A protein surface that mixes proline-rich loops, oily helical side chains and charged groups poses a chemical problem: a binder must cover the nonpolar parts without leaving buried polar atoms unpartnered. Here the surface belongs to a probable Fe(2+)-trafficking protein from Betaproteobacteria, and the binder is an antibody Fv.

Target sequence: MGKMINCIKLGVESEGLDFPPVPGELGQKILDNVSKEAWQAWLKQQTMIINENRLNLSEEAARKYLRQQMEYYFFAGK

Starting design: VH: QVQLVQSGGGVVQPGRSLKLSCLASGYDFTAYLMNWVKQRPGRGLEWIGRIFLILDEIHYNQDFKDRFTISRDKSKNTLYLQMNSLRPEDTAVYYCAREALDVILDWGQGTLVTVSS VL: DIQMTQSPSTLSASVGDRVTITCKASENIDDYLSWYQQKPGKAPKLLIYGASYLWTGVPSRFSGSGSGTDFTLTISSLQPDDFATYYCGQTKDVPLTFGQGTKVEVK

Computed backbone of the complex, before any changes:
Amino acid sequence: MGKMINCIKLGVESEGLDFPPVPGELGQKILDNVSKEAWQAWLKQQTMIINENRLNLSEEAARKYLRQQMEYYFFAGK
Amino acid sequence: QVQLVQSGGGVVQPGRSLKLSCLASGYDFTAYLMNWVKQRPGRGLEWIGRIFLILDEIHYNQDFKDRFTISRDKSKNTLYLQMNSLRPEDTAVYYCAREALDVILDWGQGTLVTVSS
Amino acid sequence: DIQMTQSPSTLSASVGDRVTITCKASENIDDYLSWYQQKPGKAPKLLIYGASYLWTGVPSRFSGSGSGTDFTLTISSLQPDDFATYYCGQTKDVPLTFGQGTKVEVK
Repeated sequence: MGKMINCIKLGVESEGLDFPPVPGELGQKILDNVSKEAWQAWLKQQTMIINENRLNLSEEAARKYLRQQMEYYFFAGK
Repeated sequence: QVQLVQSGGGVVQPGRSLKLSCLASGYDFTAYLMNWVKQRPGRGLEWIGRIFLILDEIHYNQDFKDRFTISRDKSKNTLYLQMNSLRPEDTAVYYCAREALDVILDWGQGTLVTVSS
Repeated sequence: DIQMTQSPSTLSASVGDRVTITCKASENIDDYLSWYQQKPGKAPKLLIYGASYLWTGVPSRFSGSGSGTDFTLTISSLQPDDFATYYCGQTKDVPLTFGQGTKVEVK
């Protein structure tokens, strides 16, 4: 399955993802530093953010906001 | 590795219905958007719609919204396209495609639908 | 809806040629532009995303440039494997739209 990585979100060594979950540099950064468990926790947070902010995902601005929240969730304050 | 394996095509008479399938493997199915794209013989690509799987939020091209329905079965990692009231101009290859961060990454092998009497 | 217009529709070229294909959007799409390669009987394959970024496994002879409304795909030295039809596609707004395609064929 995924390689063991040092998960930046959980602070422990844990099973990582099998491949980058998104394209580009962000995808590789997540692959290298975010465990499967932490990624699943993000997916729950993403759903909450969409619902609480009533995001219309047909709009570019909403999708851009989610990307910013993803980057903040995993990498802010490190 | 990501695989999108399509099925459900065939030859049908005008006015009939078909349901196309797209089986996804090698990734977290729910973490992405999935698209349907039409390509008539010798023609370009025409977007039908996509589904944001986390919320089951569907975006349609208005040209297809009245006859085509996108659905999914998360337990089977399968995306569907229900096509109703088929017309000869619906004769095409239909692709499913995985999307992340506004980039279409991977395409299925395509399913031929032929509508003729 | 955002219209995507490719030029030329057909291009005849020889192995080793520098090939340039252009794509114009009817309104600003920033860098939400991808390039795809399609061979007969096969699905499209992603080459370039974000106007200029090479997708994994794509040869470095492919490059993309542009932003806003005018975009270019360049193949620096055409190889036999590159004879195909190329599409641009925008993902800024729904409906997602594609250019009509550019067929690159043997001279």

All structures and binding effects here are computed predictions, not measurements. Numbering runs sequentially along each chain rather than by an antibody scheme. Each variant is built on, and compared with, the incumbent, the best design so far.

## Variant 1

Gain, loss or no change from light-chain Y32W?

Prediction: Loss. This CDR-L1 change trades a phenol for a larger indole. Neither the starting design nor the variant can be placed reliably on the target, so contacts cannot explain the result.

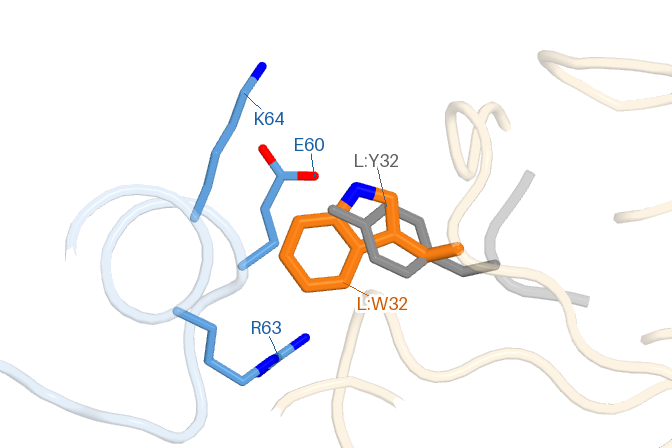
Light-chain Y32W near target E60, R63 and K64, with the old side chain gray, the new one orange and target residues blue. Throughout, dashed lines are the polar contacts of just the one model drawn; only those that persist from model to model count as bonds in the text.

## Variant 2

Can you tell me if heavy-chain I54V/E57I compromises binding?

Prediction: Yes, modelled binding is compromised. CDR-H2 loses a carbon at one position and a negative charge at the other. With the binding geometry uncertain, neither can be singled out.

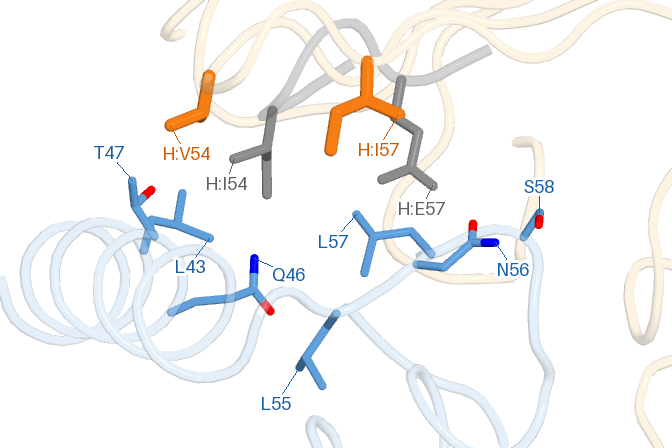
Heavy-chain I54V/E57I near target L43, Q46, T47 and L57.

## Variant 3

After heavy-chain F29D/L55F, how well does this binder bind?

Prediction: Probably about as well as before. CDR-H1 exchanges a ring for an acid while CDR-H2 gains a ring. No dependable complex emerges, and the starting design stays.

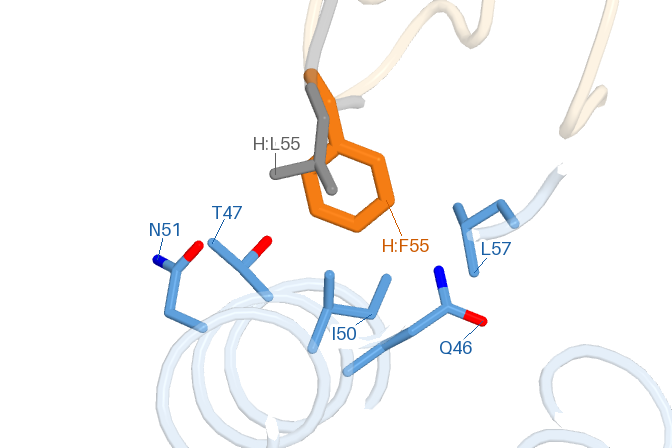
Heavy-chain L55F near target T47, I50 and L57.

## Variant 4

Before I put heavy-chain D28T/F52Y on the order sheet, does it hurt binding?

Prediction: Yes, computed binding suffers. The pair removes a charge from CDR-H1 and adds a hydroxyl to CDR-H2, but the placement is too uncertain to show why that costs anything.

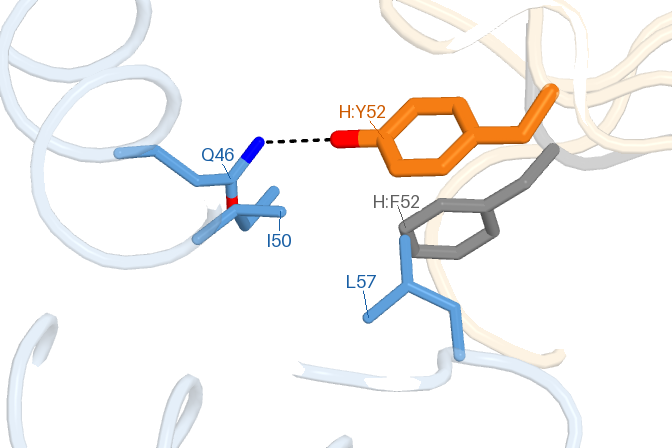
Heavy-chain F52Y beside target Q46, I50 and L57.

## Variant 5

Is heavy-chain D28I a gain, a loss or no change?

Prediction: Loss. A branched hydrocarbon replaces the acid. Both variants lacking this aspartate fare worse, which may reflect a preference for it, though there are no trustworthy contacts to consult.

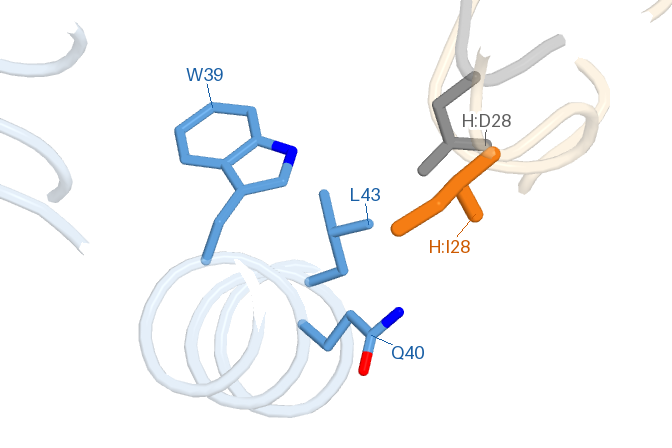
Heavy-chain D28I near target W39, Q40 and L43.

## Variant 6

Does heavy-chain Y32R/L55D compromise binding?

Prediction: Yes, it is expected to. Two uncharged side chains become charged, and the antibody still has no settled position from which to read a cause.

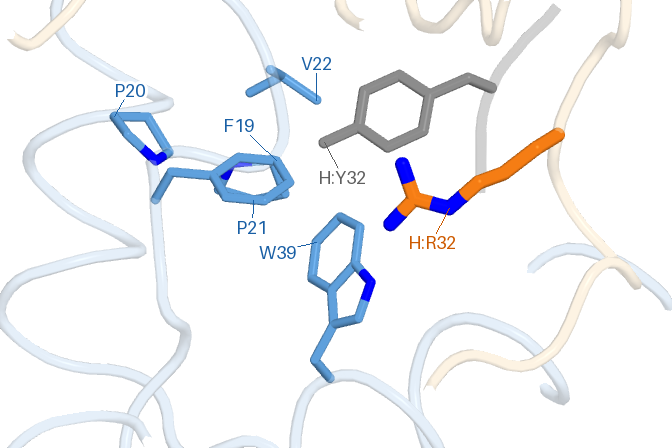
Heavy-chain Y32R near target F19, P21 and W39.

## Variant 7

With heavy-chain Y27N, how well does the antibody bind?

Prediction: Probably far better than before. A well-defined complex now appears. In CDR-H1, N27 rests against target L17, D18 and K36, and forms hydrogen bonds with D18 involving the backbone of each residue. A small amide may fit this loop where the bulky tyrosine cannot. This variant becomes the incumbent.

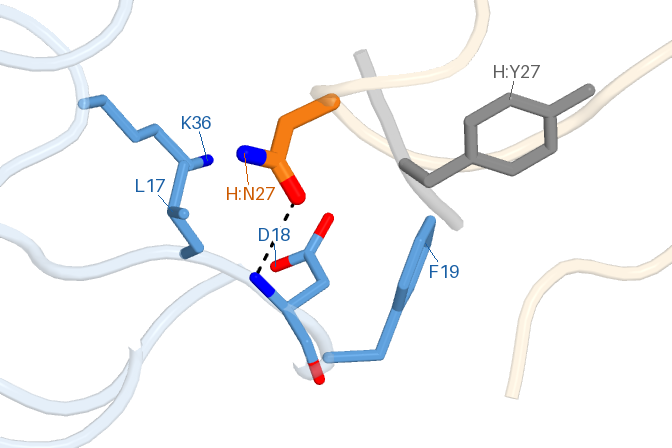
Heavy-chain Y27N by target L17, D18, F19 and K36, with the old binder laid onto the new pose.

## Variant 8

Before I order heavy-chain Y32W/F52S, does it hurt binding?

Prediction: Yes, modelled binding suffers. Heavy-chain position 32 makes no lasting contact with either ring. Heavy-chain F52, however, lies against target I50 and L57, whereas serine only grazes L57. Lost nonpolar packing is a plausible cause, although the two changes are not separated.

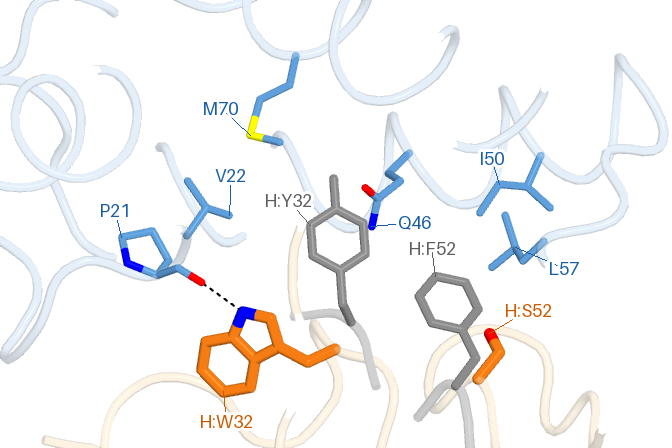
Heavy-chain Y32W/F52S near target P21, V22, I50 and L57.

## Variant 9

Gain, loss or no change from heavy-chain L55N?

Prediction: Essentially no change. Leucine contacts target T47 and I50, while asparagine only brushes I50 and L57. Other contacts shift too, including a new hydrogen bond from heavy-chain N27 to the target F19 backbone, which may compensate. The incumbent stays.

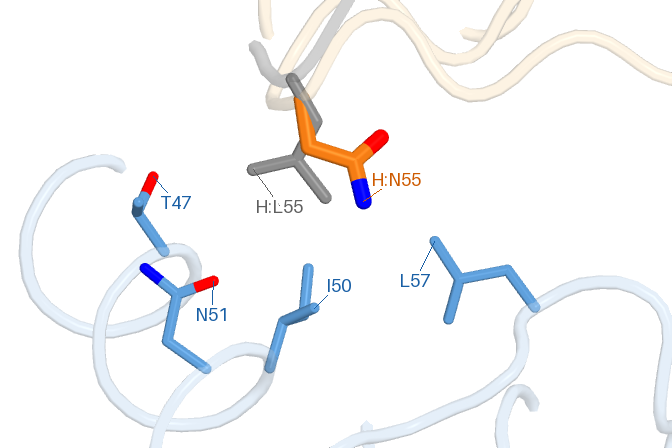
Heavy-chain L55N beside target T47, I50, N51 and L57.

## Variant 10

Can you tell me if heavy-chain L33F compromises binding?

Prediction: It doesn't; it strengthens predicted binding. This CDR-H1 leucine has no consistent partner, but phenylalanine reaches target L57, probably covering more of that oily side chain. Hydrogen bonds also appear from heavy-chain N27 and H59 to the backbones of target F19 and S58, respectively. The change is carried forward.

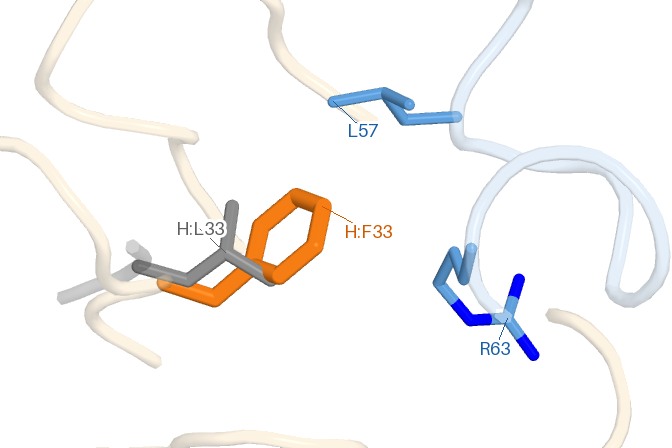
Heavy-chain L33F near target L57 and R63.

## Variant 11

After heavy-chain E57V/A100Y, how well does this binder bind?

Prediction: Probably far less well than before. Valine gives up the glutamate's packing and hydrogen bond at target L57. In CDR-H3, tyrosine keeps alanine's contact with target V22 and adds M70, but heavy-chain L101 loses target P23. The large ring may displace its neighbors, though either change could be responsible. A new salt bridge between heavy-chain D102 and target R67 does not rescue the pair.

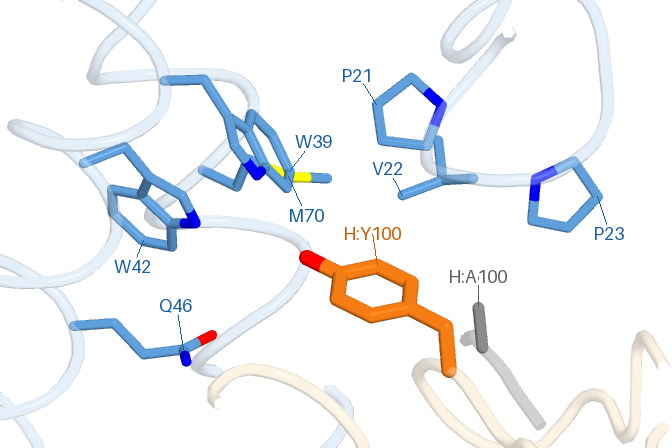
Heavy-chain A100Y among target V22, P23, W42 and M70.

## Variant 12

Before heavy-chain Y32R goes on the order sheet, does it hurt binding?

Prediction: Yes, computed binding suffers. In this incumbent, the tyrosine leans on target P21 and hydrogen-bonds to its backbone. Arginine only skims target F19 and P21, suggesting that a flexible, charged side chain suits this nonpolar stretch poorly.

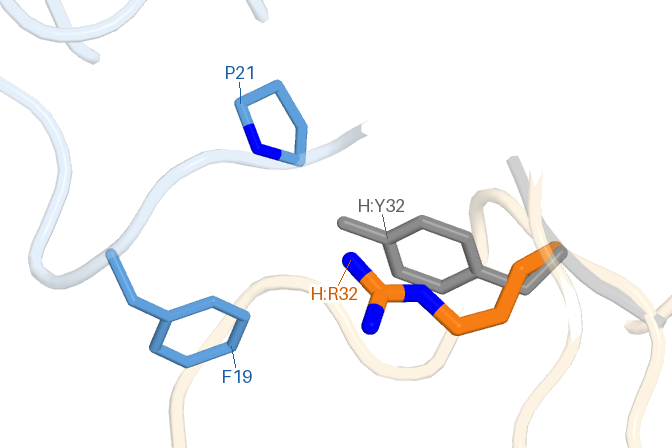
Heavy-chain Y32R beside target F19 and P21.

## Variant 13

Does heavy-chain D102S bring a gain, a loss or no change?

Prediction: A large loss. This CDR-H3 aspartate sits against target R63 and forms a salt bridge with it. Serine manages a hydrogen bond but offers no countercharge, the likely reason for the drop. Three hydrogen bonds to the target backbone also disappear elsewhere.

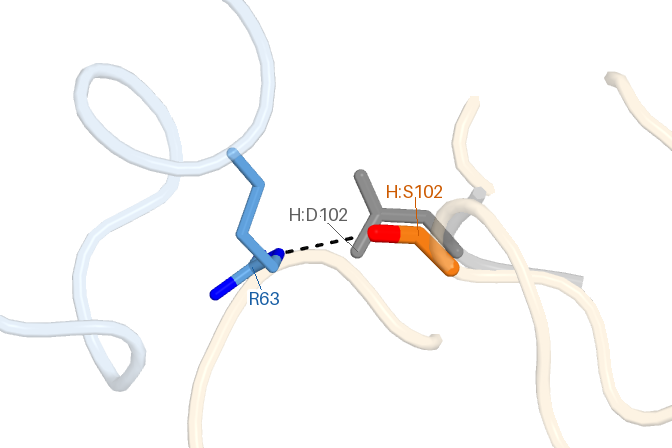
Heavy-chain D102S facing target R63.

## Variant 14

Does heavy-chain L55M with light-chain Y49R compromise binding?

Prediction: Yes, modelled binding is severely compromised. Methionine preserves leucine's contact with target I50. The framework tyrosine touches target P23 and hydrogen-bonds to the G24 backbone, whereas arginine turns to P20 and Q28, and CDR-H1 contacts loosen. Disruption along the proline-rich loop seems the likelier cause, but neither change is tested alone.

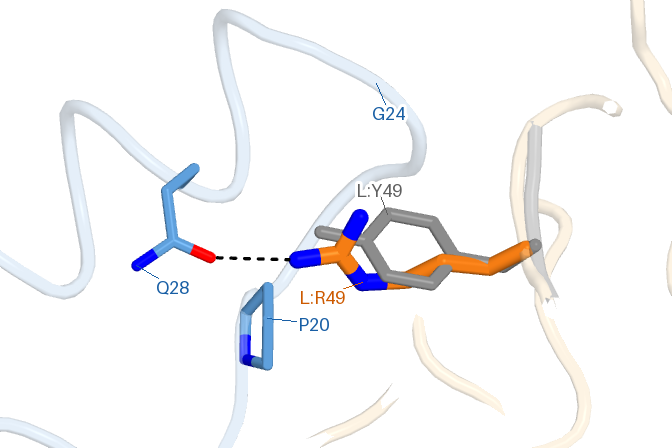
Light-chain Y49R near target P20, G24 and Q28, with the old binder laid onto the new pose.

## Variant 15

How well does the antibody bind after heavy-chain N27L/F52E?

Prediction: Probably much less well. Leucine lacks asparagine's hydrogen-bonding amide and retains only a faint contact with target F19. Glutamate keeps the phenylalanine's contact with target L57 but loses I50, and brings charge to an oily patch. Both mismatches may contribute.

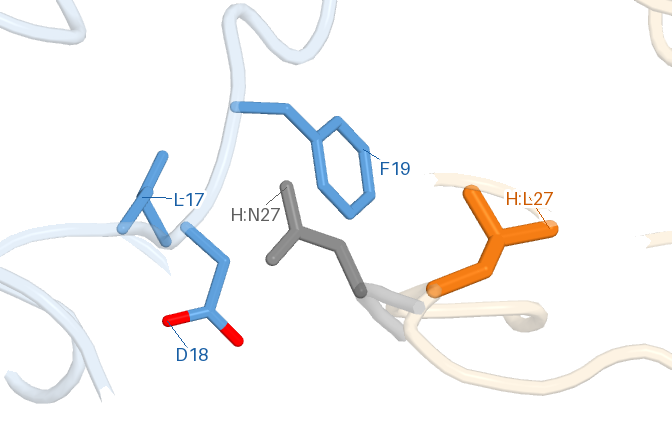
Heavy-chain N27L beside target L17, D18 and F19.

## Variant 16

Before I order heavy-chain I54V/E57I on this incumbent, does it hurt binding?

Prediction: No, it's essentially neutral. The two positions' respective contacts with target L43 and L57 become marginal, and hydrogen bonds to the target backbone at D18, F19 and L57 vanish. The contacts do not explain why these losses are tolerated. The incumbent stays.

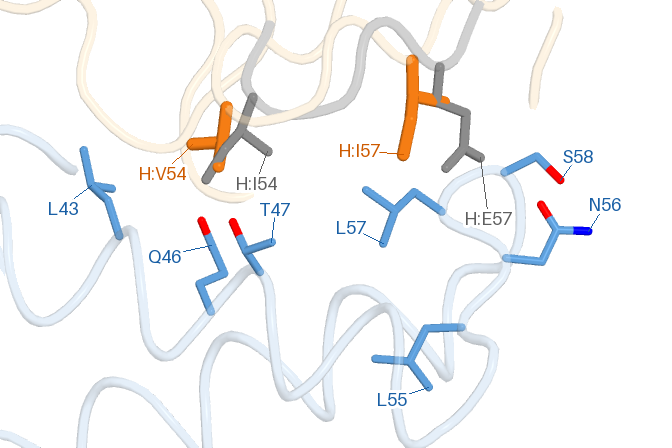
Heavy-chain I54V/E57I near target L43, Q46, T47 and L57.

## Variant 17

Gain, loss or no change from heavy-chain F52Y/L55N?

Prediction: Gain. Tyrosine keeps a ring against target L57 and exchanges the I50 contact for packing and a hydrogen bond with Q46. Asparagine has less contact with target I50 than leucine does. Heavy-chain I54 gains target T47, while heavy-chain N27 and Y32 lose contacts with target D18 and P21.

Because L55N alone is neutral on an earlier incumbent, the new hydroxyl is a plausible contributor, but F52Y is not isolated and also appears in the losing variant 4. Both changes are kept.

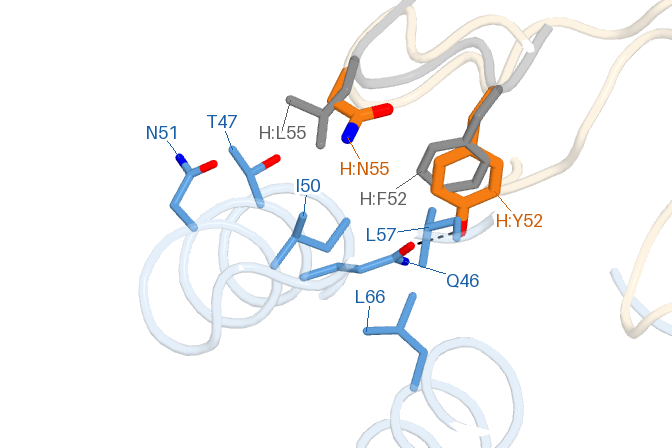
Heavy-chain F52Y/L55N among target Q46, T47, I50 and L57.

## Variant 18

Can you tell me if heavy-chain D102S with light-chain Y32R compromises binding?

Prediction: Yes, computed binding falls sharply. Serine again reduces the salt bridge with target R63 to a hydrogen bond. Arginine replaces tyrosine's packing and hydrogen bond at target E60 with a salt bridge, but sits near positive K64 and R67, which may repel it. D102S alone is already very costly in variant 13, so the arginine's share is unclear.

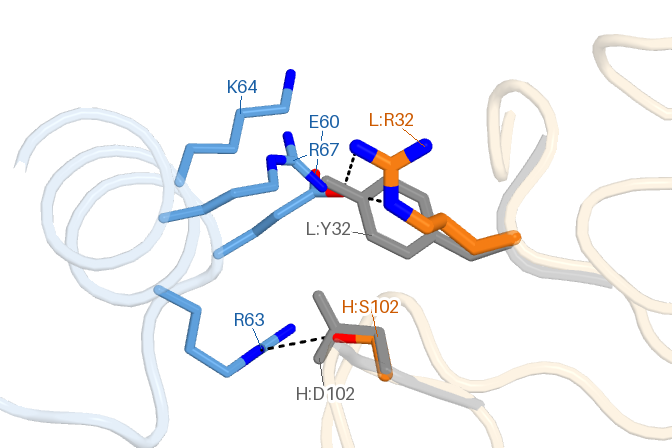
Heavy-chain D102S and light-chain Y32R near target E60, R63, K64 and R67.

## What the predictions favor

The overall best is variant 17, carrying heavy-chain Y27N/L33F/F52Y/L55N. It is predicted to bind far better than the starting design, through a confidently modelled interface.

Final design: VH: QVQLVQSGGGVVQPGRSLKLSCLASGNDFTAYFMNWVKQRPGRGLEWIGRIYLINDEIHYNQDFKDRFTISRDKSKNTLYLQMNSLRPEDTAVYYCAREALDVILDWGQGTLVTVSS VL: DIQMTQSPSTLSASVGDRVTITCKASENIDDYLSWYQQKPGKAPKLLIYGASYLWTGVPSRFSGSGSGTDFTLTISSLQPDDFATYYCGQTKDVPLTFGQGTKVEVK

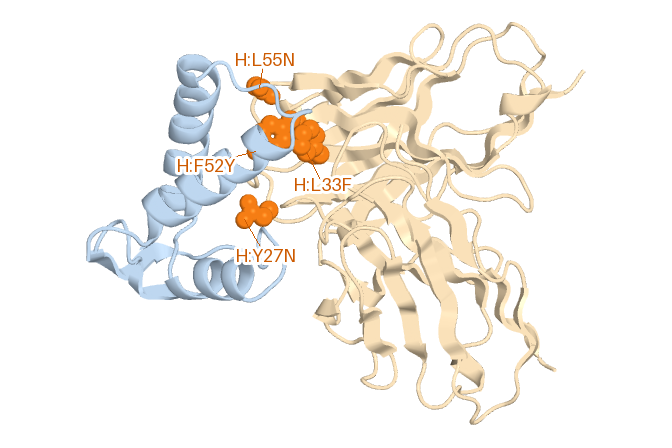
The final complex, with the target pale blue, the binder pale orange and the side chains of heavy-chain Y27N/L33F/F52Y/L55N as orange spheres.

The predictions favor an acid at heavy-chain 102, opposite target R63, which also hydrogen-bonds to the backbones of light-chain T91 and K92. Around target L57 they favor aromatic rings at heavy-chain 33 and 52, the latter perhaps with a hydroxyl for target Q46.

Target V22 and P23 are covered by nonpolar and aromatic side chains: heavy-chain A100, L101, V103 and L105, and light-chain Y49 and W55. Beside target F19, heavy-chain 27 does best as a small, polar asparagine, although its hydrogen bonds do not persist in the final model. Heavy-chain 54, 55 and 57 allow some substitution, depending on the background.

The predictions argue against neutralizing heavy-chain D102 or placing arginine at heavy-chain 32. Less directly, since the evidence comes from paired changes, they also disfavor a bulky residue at heavy-chain 100, loss of the ring at heavy-chain 52, and arginine at light-chain 49.